A minibinder against a butterfly thiol reductase-like protein

The surface that the binder covers at the start is largely helical, a stretch of leucine, valine and aromatic side chains bordered by charged ones. It belongs to a gamma-interferon-inducible lysosomal thiol reductase-like protein from Papilionoidea, the butterflies, and the sequence used may be just one domain.

Target sequence: MICIYLFVGLFIQNLVTARLDDLSDVTRNDLNENEPLQLQVFDLLDYLERIKAAKENDSVLLQVYYECLCPGCRQFYTEKLKPVIEKLGQYINIKTYPYGNARTIIDENGNYKIECQHGPPECYGNKLHACAINLLQNKTQALLFNACLMTQRGDSRGSDDKAADACGTELNLDASPVKECAKSNKGDELLKYYGDESKKQNFNYVPYILIQGQVNNGQELMKDICSVFTNPPPPCNDS

Starting binder sequence: MKFLDKFEKAVDEEDFDEMIDLLQEEIIGPLPAVLAAVLLSNGGDNLSFEELKKIFKDNKKALDEYEEELESQ

This is the structural model for those sequences.
């Protein structure tokens, strides 16, 4: 494949150079002479697929409100959400809100304390999720890191440093900034933010799921998301 | 309709599936290669779609002349 592309690209580039006398000087001067022209067709195809996917992402919103130690949230995240992240992550807007049924207690001076439903380990775990979402540049990678945390077993069930390190290793990324954030005031600020956003929905159960602003029960998540597209992306056509 | 006229219609309608299908039908031919070189000349993958449309429209006449030259061979 590569040899065929290099040969065809060199041949086409010689023909294109001979024909470009009629094109604008700017276009001729900006041709990538170090890349065979055939590879530029693949670059244009990749560009168009990316723009198509970005347009679909702007039109479909999945929101998931959860807490990291709730057994139902862990099952949903690993069995229903993770496949959606993997298959549809580049085609939709996925927003996750780690907080759940926690409480933010604010004093007269504006200082606050967060109490998580499953105790301090859940608060640390929720902050790991919040920090991953905020610090990891690749949104899909951040969501997959959090999915990995939700698969971890043991007493802390993904709400500890060992889980963060294991998931960093599995995804080939450095978990140290995420752990540092989760232990800092920044982690507290992020968790408060997700708490403020969660309270806007006025739910009393988790996981609480919205597709295009409509409550969803999470049982047929992939099917239900695919049904809201006007033009379903390729993963929606897989059986 | 000629290839570039079909592509222009797809661009105007923002029909990304048709743009992709048209390029794939002639993927090893000289015309899609020239079109890609023209469209990506000013920034590669950092172009907005509106900028790409402008580059296509600005160069449509020259591209049409090239298409006619290919057909005359």
């Amino acid at each position: 494949m590569i040899c065929i592309y290099l040969f065809v690209g060199l041949f086409i580039q010689n023909l294109v150079t001979a024909r470009l006398d009629d094109l604008s000087d700017v276009t001729r001067n900006d041709l990538n002479e170090n890349e065979p022209l055939q590879l530029q067709v693949f670059d244009l195809l990749d560009y168009l697929e990316r723009i198509k996917a970005a347009k679909e992402n702007d039109s479909v919103l999945l929101q998931v409100y959860y807490e990291c130690l709730c057994p139902g949230c862990r099952q949903f995240y690993t069995e229903k959400l993770k496949p959606v992240i993997e298959k549809l992550g580049q085609y939709i807007n996925i927003k996750t809100y780690p907080y759940g049924n926690a409480r933010t207690i604010i004093d007269e001076n504006g200082n606050y304390k967060i109490e998580c439903q499953h105790g301090p380990p859940e608060c640390y775990g929720n902050k790991l999720h919040a920090c991953a979402i905020n610090l990891l540049q690749n949104k899909t990678q951040a969501l997959l890191f959090n999915a990995c945390l939700m698969t971890q077993r043991g007493d802390s069930r993904g709400s500890d440093d060992k889980a963060a390190d294991a998931c960093g290793t599995e995804l080939n990324l450095d978990a140290s900034p995420v752990k540092e954030c989760a232990k800092s005031n920044k982690g507290d600020e992020l968790l408060k933010y997700y708490g403020d956003e969660s309270k806007k929905q006025n739910f009393n159960y988790v996981p609480y799921i919205l597709i295009q602003g409509q409550v969803n029960n999470g049982q047929e998540l992939m099917k239900d998301i695919c049904s809201v597209f006007t033009n379903p992306p390729p993963p929606c056509n897989d059986s | 309709m000629k290839f570039l006229d079909k592509f222009e219609k797809a661009v105007d309608e923002e029909d990304f599936d048709e743009m992709i299908d048209l390029l794939q039908e002639e993927i090893i031919g000289p015309l899609p290669a020239v079109l890609a070189a023209v469209l990506l000349s000013n920034g590669g993958d950092n172009l907005s779609f509106e900028e790409l449309k402008k580059i296509f429209k600005d160069n449509k006449k020259a591209l049409d002349e090239y298409e006619e030259e290919l057909e005359s061979q």

Every structure and outcome here comes from computed models of the complex, and none is measured. Each mutant is made from the best design so far, called the template, and compared with it.

The starting binder has four helices. Its second lays Phe16, Met19, Ile20 and Leu23 along the target's helix between Leu44 and Lys55, while its third brings Ala36, Leu39 and Leu40 against the target's Leu44. The binder's Glu14 and Asp17 form salt bridges with the target's Lys55 and Lys52.

The first mutant changes lysine 9 to isoleucine and alanine 33 to isoleucine, and predicted affinity is higher. In the binder's first helix, Lys9 has no lasting contact, whereas Ile9 rests against the target's Glu189, Leu190 and Tyr193. In the third helix, Ala33 touches the target's Ile12 and Leu37, while Ile33 reaches Val16, Leu37, Gln38 and Val41. The binder's Met1 and Glu13 also gain contacts with the target's Glu189 and Tyr193, although its Asp5 comes near the like charge of Glu189. Both isoleucines plausibly bury more nonpolar surface, but their contributions cannot be separated. This mutant becomes the template.

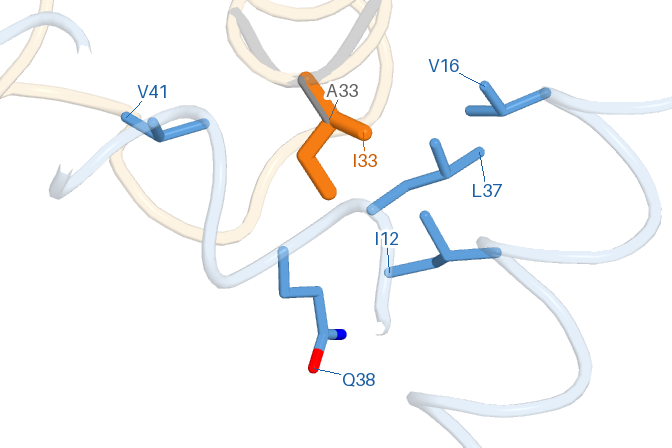
Alanine 33 to isoleucine, with the old binder overlaid on the new pose, the old side chain gray, the new one orange, and the target's Ile12, Val16, Leu37, Gln38 and Val41 blue. Each close-up shows one of several predicted models, with close polar atoms joined by dashes; the text goes by what most predictions agree on, which may be fewer bonds.

With valine 34 to isoleucine, leucine 39 to valine, aspartate 45 to glycine and leucine 52 to glutamine, the modelled interaction gets weaker. Binder position 34 loses the target's Val16, and the shorter Val39 only grazes the target's Leu44. Gly45, in a loop, gives up a backbone hydrogen bond to the target's Arg50, while Gln52 keeps contact with the target's Tyr47. The binder also shifts, losing contacts with the target's Glu189, Tyr193 and Lys200. Several small losses probably add up, and the template stays.

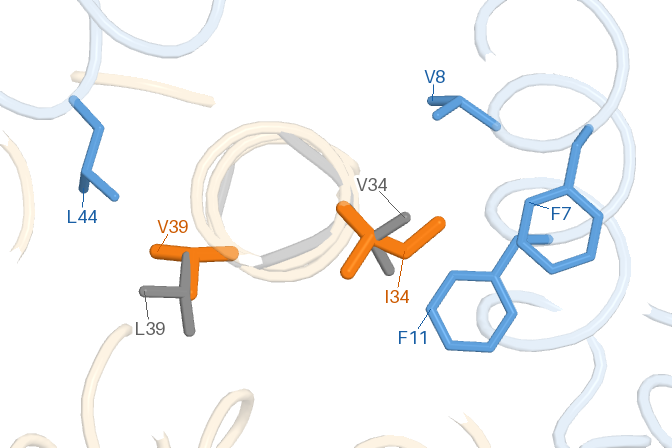
Valine 34 to isoleucine and leucine 39 to valine, old binder overlaid on the new pose, with the target's Phe7, Val8, Phe11 and Leu44.

Changing leucine 23 to phenylalanine and phenylalanine 49 to threonine gives a mutant that ranks far worse. The model cannot place it reliably, so only the old contacts offer clues. The binder's Leu23 lies against the target's Leu44 and Leu45, where a rigid ring may not fit. Phe49, in the fourth helix, bonds to the target's Tyr47 through the backbone, which threonine could also do, so any cost there may be indirect. Neither change is kept.

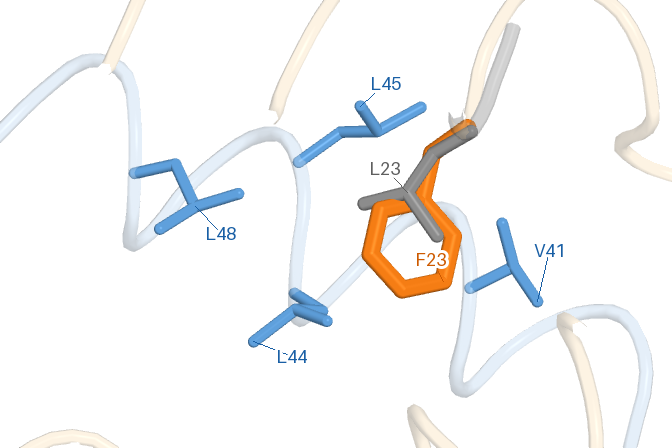
Leucine 23 to phenylalanine, with the target's Val41, Leu44, Leu45 and Leu48.

A mutant carrying glutamate 13 to glutamine and leucine 23 to tryptophan is predicted to bind much worse. Again no dependable complex emerges. In the template, Glu13 rests on the target's Tyr193 and hydrogen-bonds to Tyr194, and neutral glutamine is generally a weaker acceptor. Tryptophan puts still more bulk beside the target's two leucines. Either could be responsible, and the template is retained.

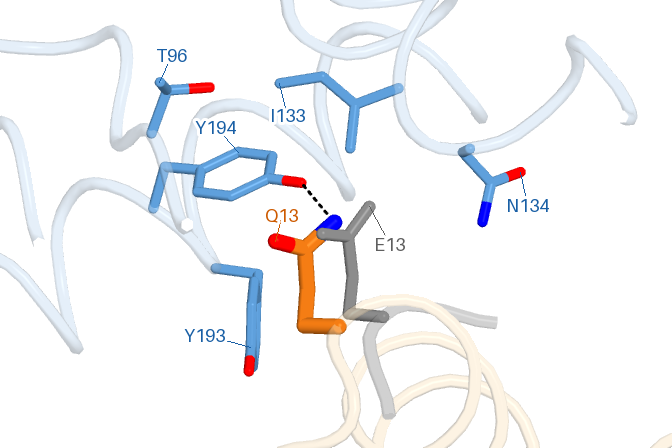
Glutamate 13 to glutamine, with the target's Ile133, Asn134, Tyr193 and Tyr194.

Next come glutamate 14 to asparagine, methionine 19 to arginine, alanine 36 to glycine and serine 41 to asparagine, and predicted affinity is much lower. With the pose uncertain, the likely causes lie in what is removed. Asn14 cannot keep the salt bridge to the target's Lys55, and Arg19 brings a charge to the target's nonpolar Leu48. Gly36 lacks the methyl group that nestles among the target's Gln40, Val41 and Leu44, and may loosen its helix. The binder's Ser41 has little contact to lose. All four are dropped.

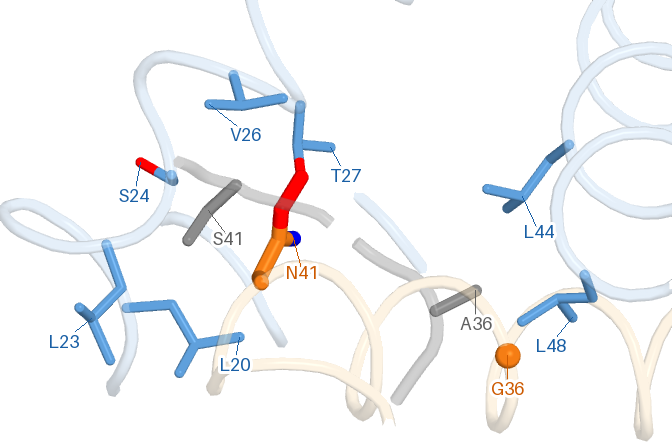
Serine 41 to asparagine and alanine 36 to glycine, with the target's Leu23, Val26, Thr27 and Leu44.

The combination of leucine 40 to glutamine, serine 41 to aspartate, serine 48 to phenylalanine and asparagine 59 to isoleucine ranks far worse. Its position on the target is unresolved. The binder's Leu40 covers the target's Asp43 and Leu44, and polar glutamine probably suits that leucine less well. Phenylalanine at binder position 48 might disturb the loop whose backbone bonds to the target's Tyr47. Ser41 and Asn59 of the binder only brush the target. The template stands.

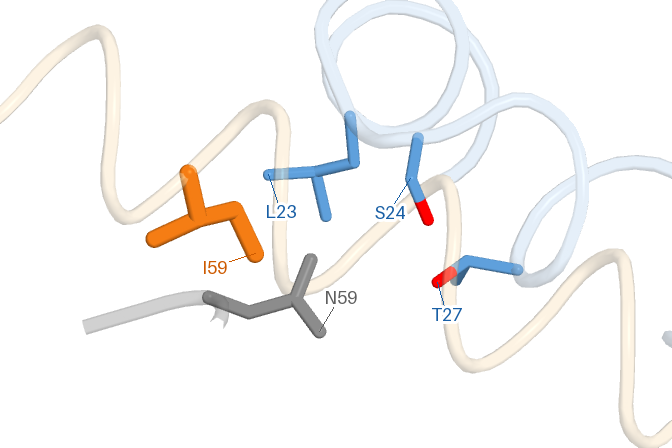
Asparagine 59 to isoleucine, overlaid on the template's pose, with the target's Leu23, Ser24 and Thr27.

After alanine 37 to glycine and glutamate 69 to lysine, predicted affinity is about the same. Gly37 loses contact with the target's Leu20 but keeps the backbone hydrogen bond to Gln40. Lys69, in the fourth helix, gives up a salt bridge with the target's Arg19. Neither lost contact appears essential, but with no gain the template is unchanged.

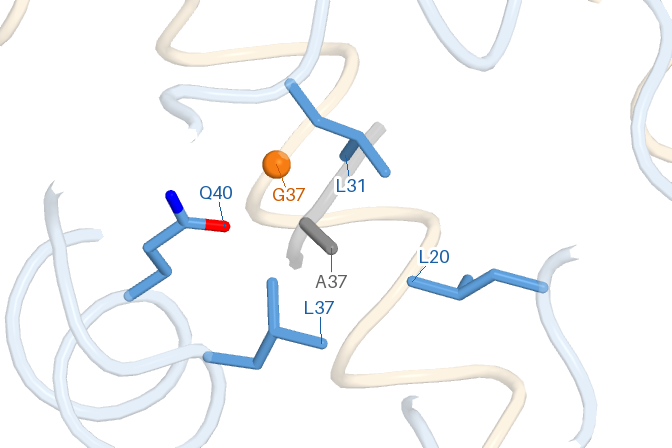
Alanine 37 to glycine, with the target's Leu20, Leu31, Leu37 and Gln40.

A mutant with glutamate 14 to arginine, leucine 23 to phenylalanine, leucine 40 to lysine and glutamate 69 to lysine is expected to be a much weaker binder. It finds no convincing placement. The binder's Arg14 would face the like charge of the target's Lys55, Lys40 would put a charge against the target's Leu44, and Phe23 brings back the ring. Lys69, tolerated in the previous mutant, is the least likely cause. Nothing is carried forward.

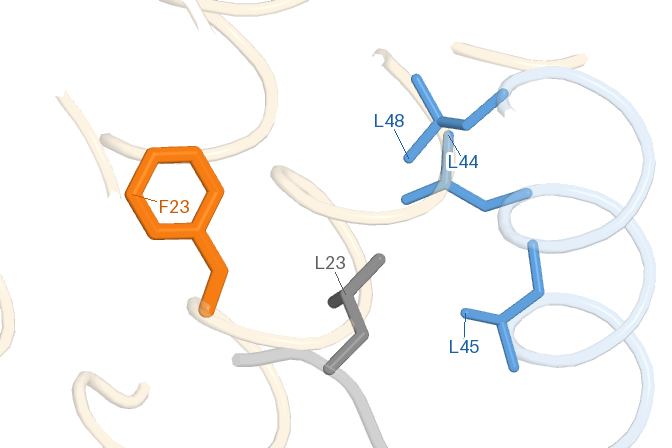
Leucine 23 to phenylalanine, overlaid on the template's pose, with the target's Leu44, Leu45 and Leu48.

With aspartate 12 to asparagine, proline 32 to methionine and alanine 37 to serine, the modelled interaction gets far weaker. The predicted pose is unreliable. In the template, Asp12 just reaches the target's Asn134, Pro32 sits on the target's Val41, and Ala37 meets the target's Leu20 and Gln40. These contacts do not explain so large a drop, and the template stays.

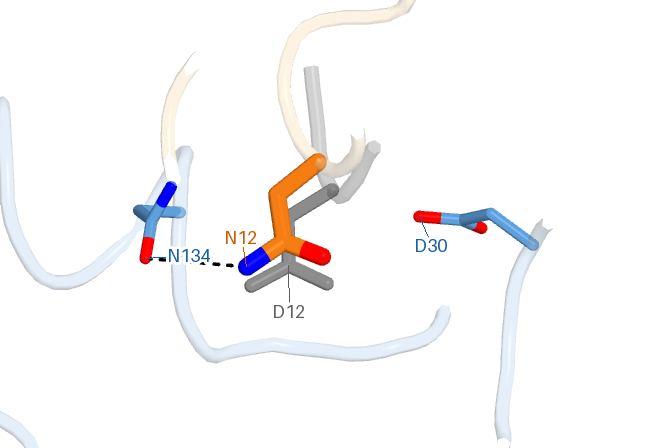
Aspartate 12 to asparagine, with the target's Asp30 and Asn134.

Aspartate 12 to asparagine, now with leucine 23 to alanine and isoleucine 28 to phenylalanine, ranks better. The binder's Asn12 turns a marginal contact with the target's Asn134 into a hydrogen bond. In the loop after the second helix, Ile28 only skims the target's Ile12, whereas Phe28 lies against Gln38 and Phe42. Ala23 trades leucine's contacts for a light touch on the target's Val41 and Leu45, and the binder's Glu18 and Asp21 lose salt bridges to the target's Lys200. The new contacts presumably outweigh these losses, though no single change can be credited. This becomes the template.

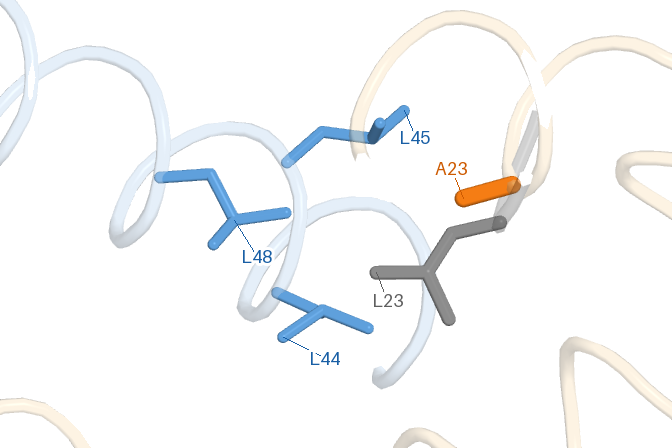
Leucine 23 to alanine, with the target's Leu44, Leu45 and Leu48.

Adding isoleucine 27 to arginine, proline 32 to methionine, alanine 37 to serine and isoleucine 55 to threonine gives a mutant predicted to bind better. Met32 settles onto the target's Val41, which Pro32 scarcely reaches in this template. Arg27 leaves that valine but stays on the target's Phe42, perhaps using its long nonpolar stem. Binder position 37 remains marginal, and position 55 makes no lasting contact. As the pose shifts, the binder's Ala23 closes on the target's Leu45, while its Ile33 and Val34 lose the target's Val41 and Val16. Asn12, Met32 and Ser37 together ranked far worse in an earlier background, so their effect seems to depend on the surrounding sequence. All four changes enter the template.

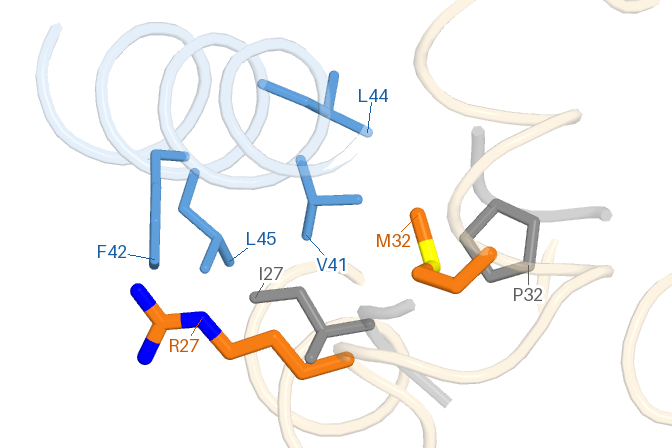
Isoleucine 27 to arginine and proline 32 to methionine, with the target's Val41, Phe42, Leu44 and Leu45.

For glutamate 13 to leucine with aspartate 15 to tyrosine, predicted affinity is far lower. The model offers no trustworthy arrangement. The template's Glu13 hydrogen-bonds to the target's Asn134 and Tyr194, which a leucine side chain cannot do. Its Asp15 hydrogen-bonds to the target's Tyr193, and tyrosine may be too large there, even though it removes a like charge near the target's Glu197. Both are discarded.

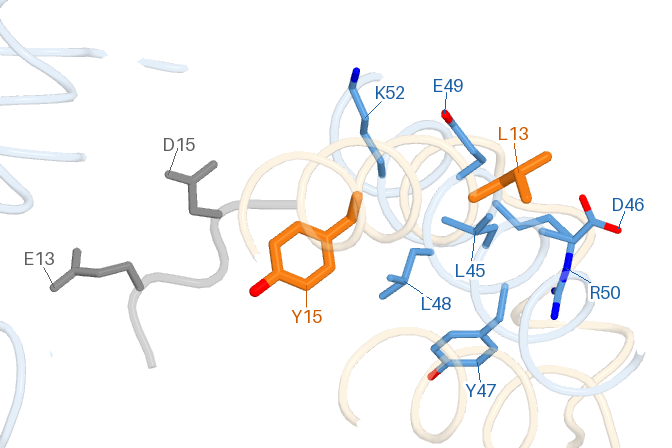
Glutamate 13 to leucine and aspartate 15 to tyrosine, overlaid on the template's pose, with target residues from Leu45 to Lys52.

Aspartate 45 to glutamate with glutamate 69 to isoleucine ranks about level with the template. Glu45 loses the backbone hydrogen bond to the target's Arg50, and binder position 69 has no lasting contact before or after. The pose shifts and the binder's Ile33 regains the target's Val41, possibly offsetting the loss. The template is kept.

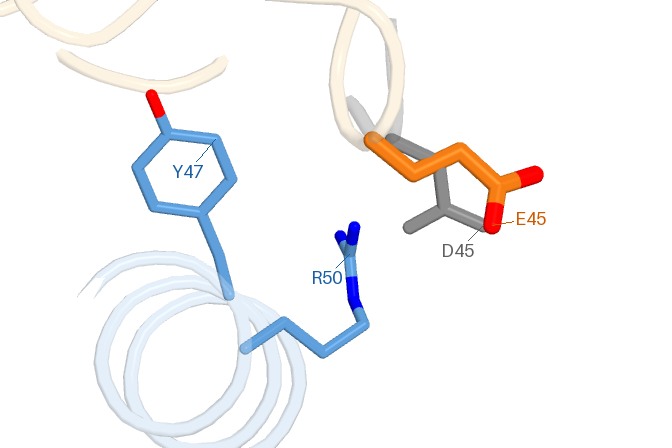
Aspartate 45 to glutamate, with the target's Tyr47 and Arg50.

The mutant with glutamate 8 to arginine, glutamate 13 to leucine and serine 41 to proline is predicted to bind far worse. Its docking is uncertain. Leu13 again removes the hydrogen-bonding side chain, making it the leading suspect. However, Arg8 puts a positive charge near the target's Lys186, and Pro41 could distort a binder loop that has no lasting contact at that position. None is adopted.

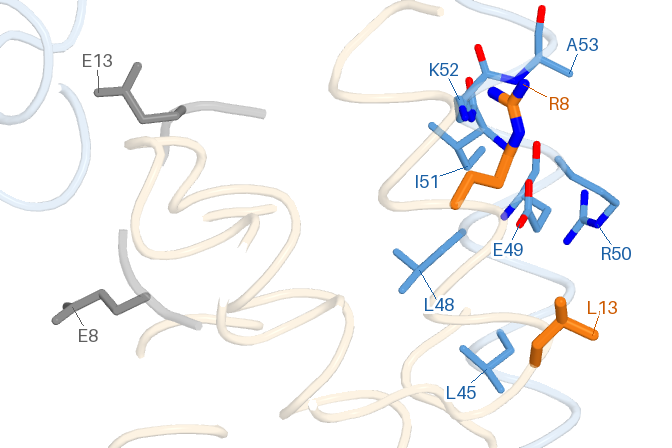
Glutamate 13 to leucine and glutamate 8 to arginine, overlaid on the template's pose, with the target's Leu45, Leu48, Glu49 and Lys52.

With glutamate 8 to aspartate, isoleucine 33 to lysine, leucine 40 to valine and leucine 52 to threonine, the modelled interaction gets much weaker. No credible pose is found. Binder position 8 hardly meets the target, but the other changes alter nonpolar contacts. Lys33 brings a charge to the target's Leu37, while the shorter Val40 and Thr52 may fall short of the target's Leu44 and Tyr47. The template remains.

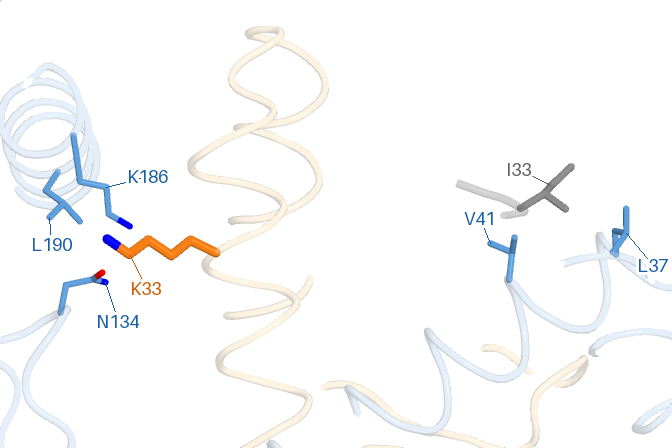
Isoleucine 33 to lysine, overlaid on the template's pose, with the target's Leu37, Val41, Asn134, Lys186 and Leu190.

The best design overall is that template, carrying Ile9, Asn12, Ala23, Arg27, Phe28, Met32, Ile33, Ser37 and Thr55. It ranks far better than the starting binder, and its interface is predicted with confidence.

Final binder sequence: MKFLDKFEIAVNEEDFDEMIDLAQEERFGPLMIVLASVLLSNGGDNLSFEELKKTFKDNKKALDEYEEELESQ

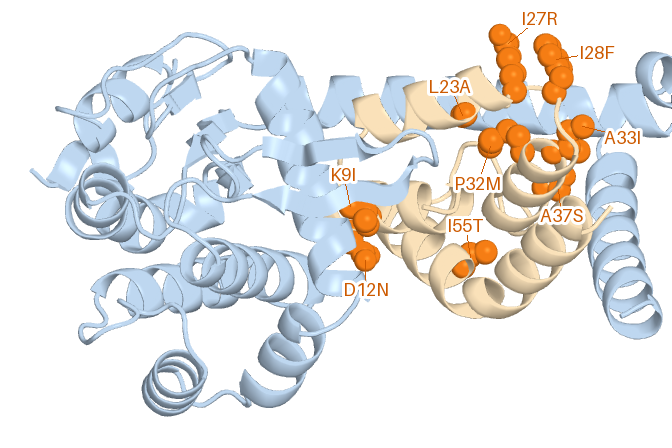
The whole final complex, with the target pale blue, the binder pale orange and side chains that differ from the start as orange spheres.

The predictions favor nonpolar cover along the target's helix from Leu37 to Lys55, supplied by the binder's Phe16, Met19, Ile20, Phe28, Met32, Ile33, Ala36, Leu39 and Leu40, with Leu52 on the target's Tyr47. Acidic residues at binder positions 14 and 17 suit the target's Lys55 and Lys52. On the patch around the target's Tyr193, the models favor a nonpolar residue at binder position 9 and hydrogen-bonding side chains at 12, 13 and 15. Binder position 69 appears tolerant.

The predictions disfavor aromatic bulk at binder position 23, where alanine and leucine both fit, along with replacing Glu13 or Glu14, putting charge at 19 or 33, and making position 40 shorter or polar. Since every mutant combines changes, each preference is an inference from the company a change keeps.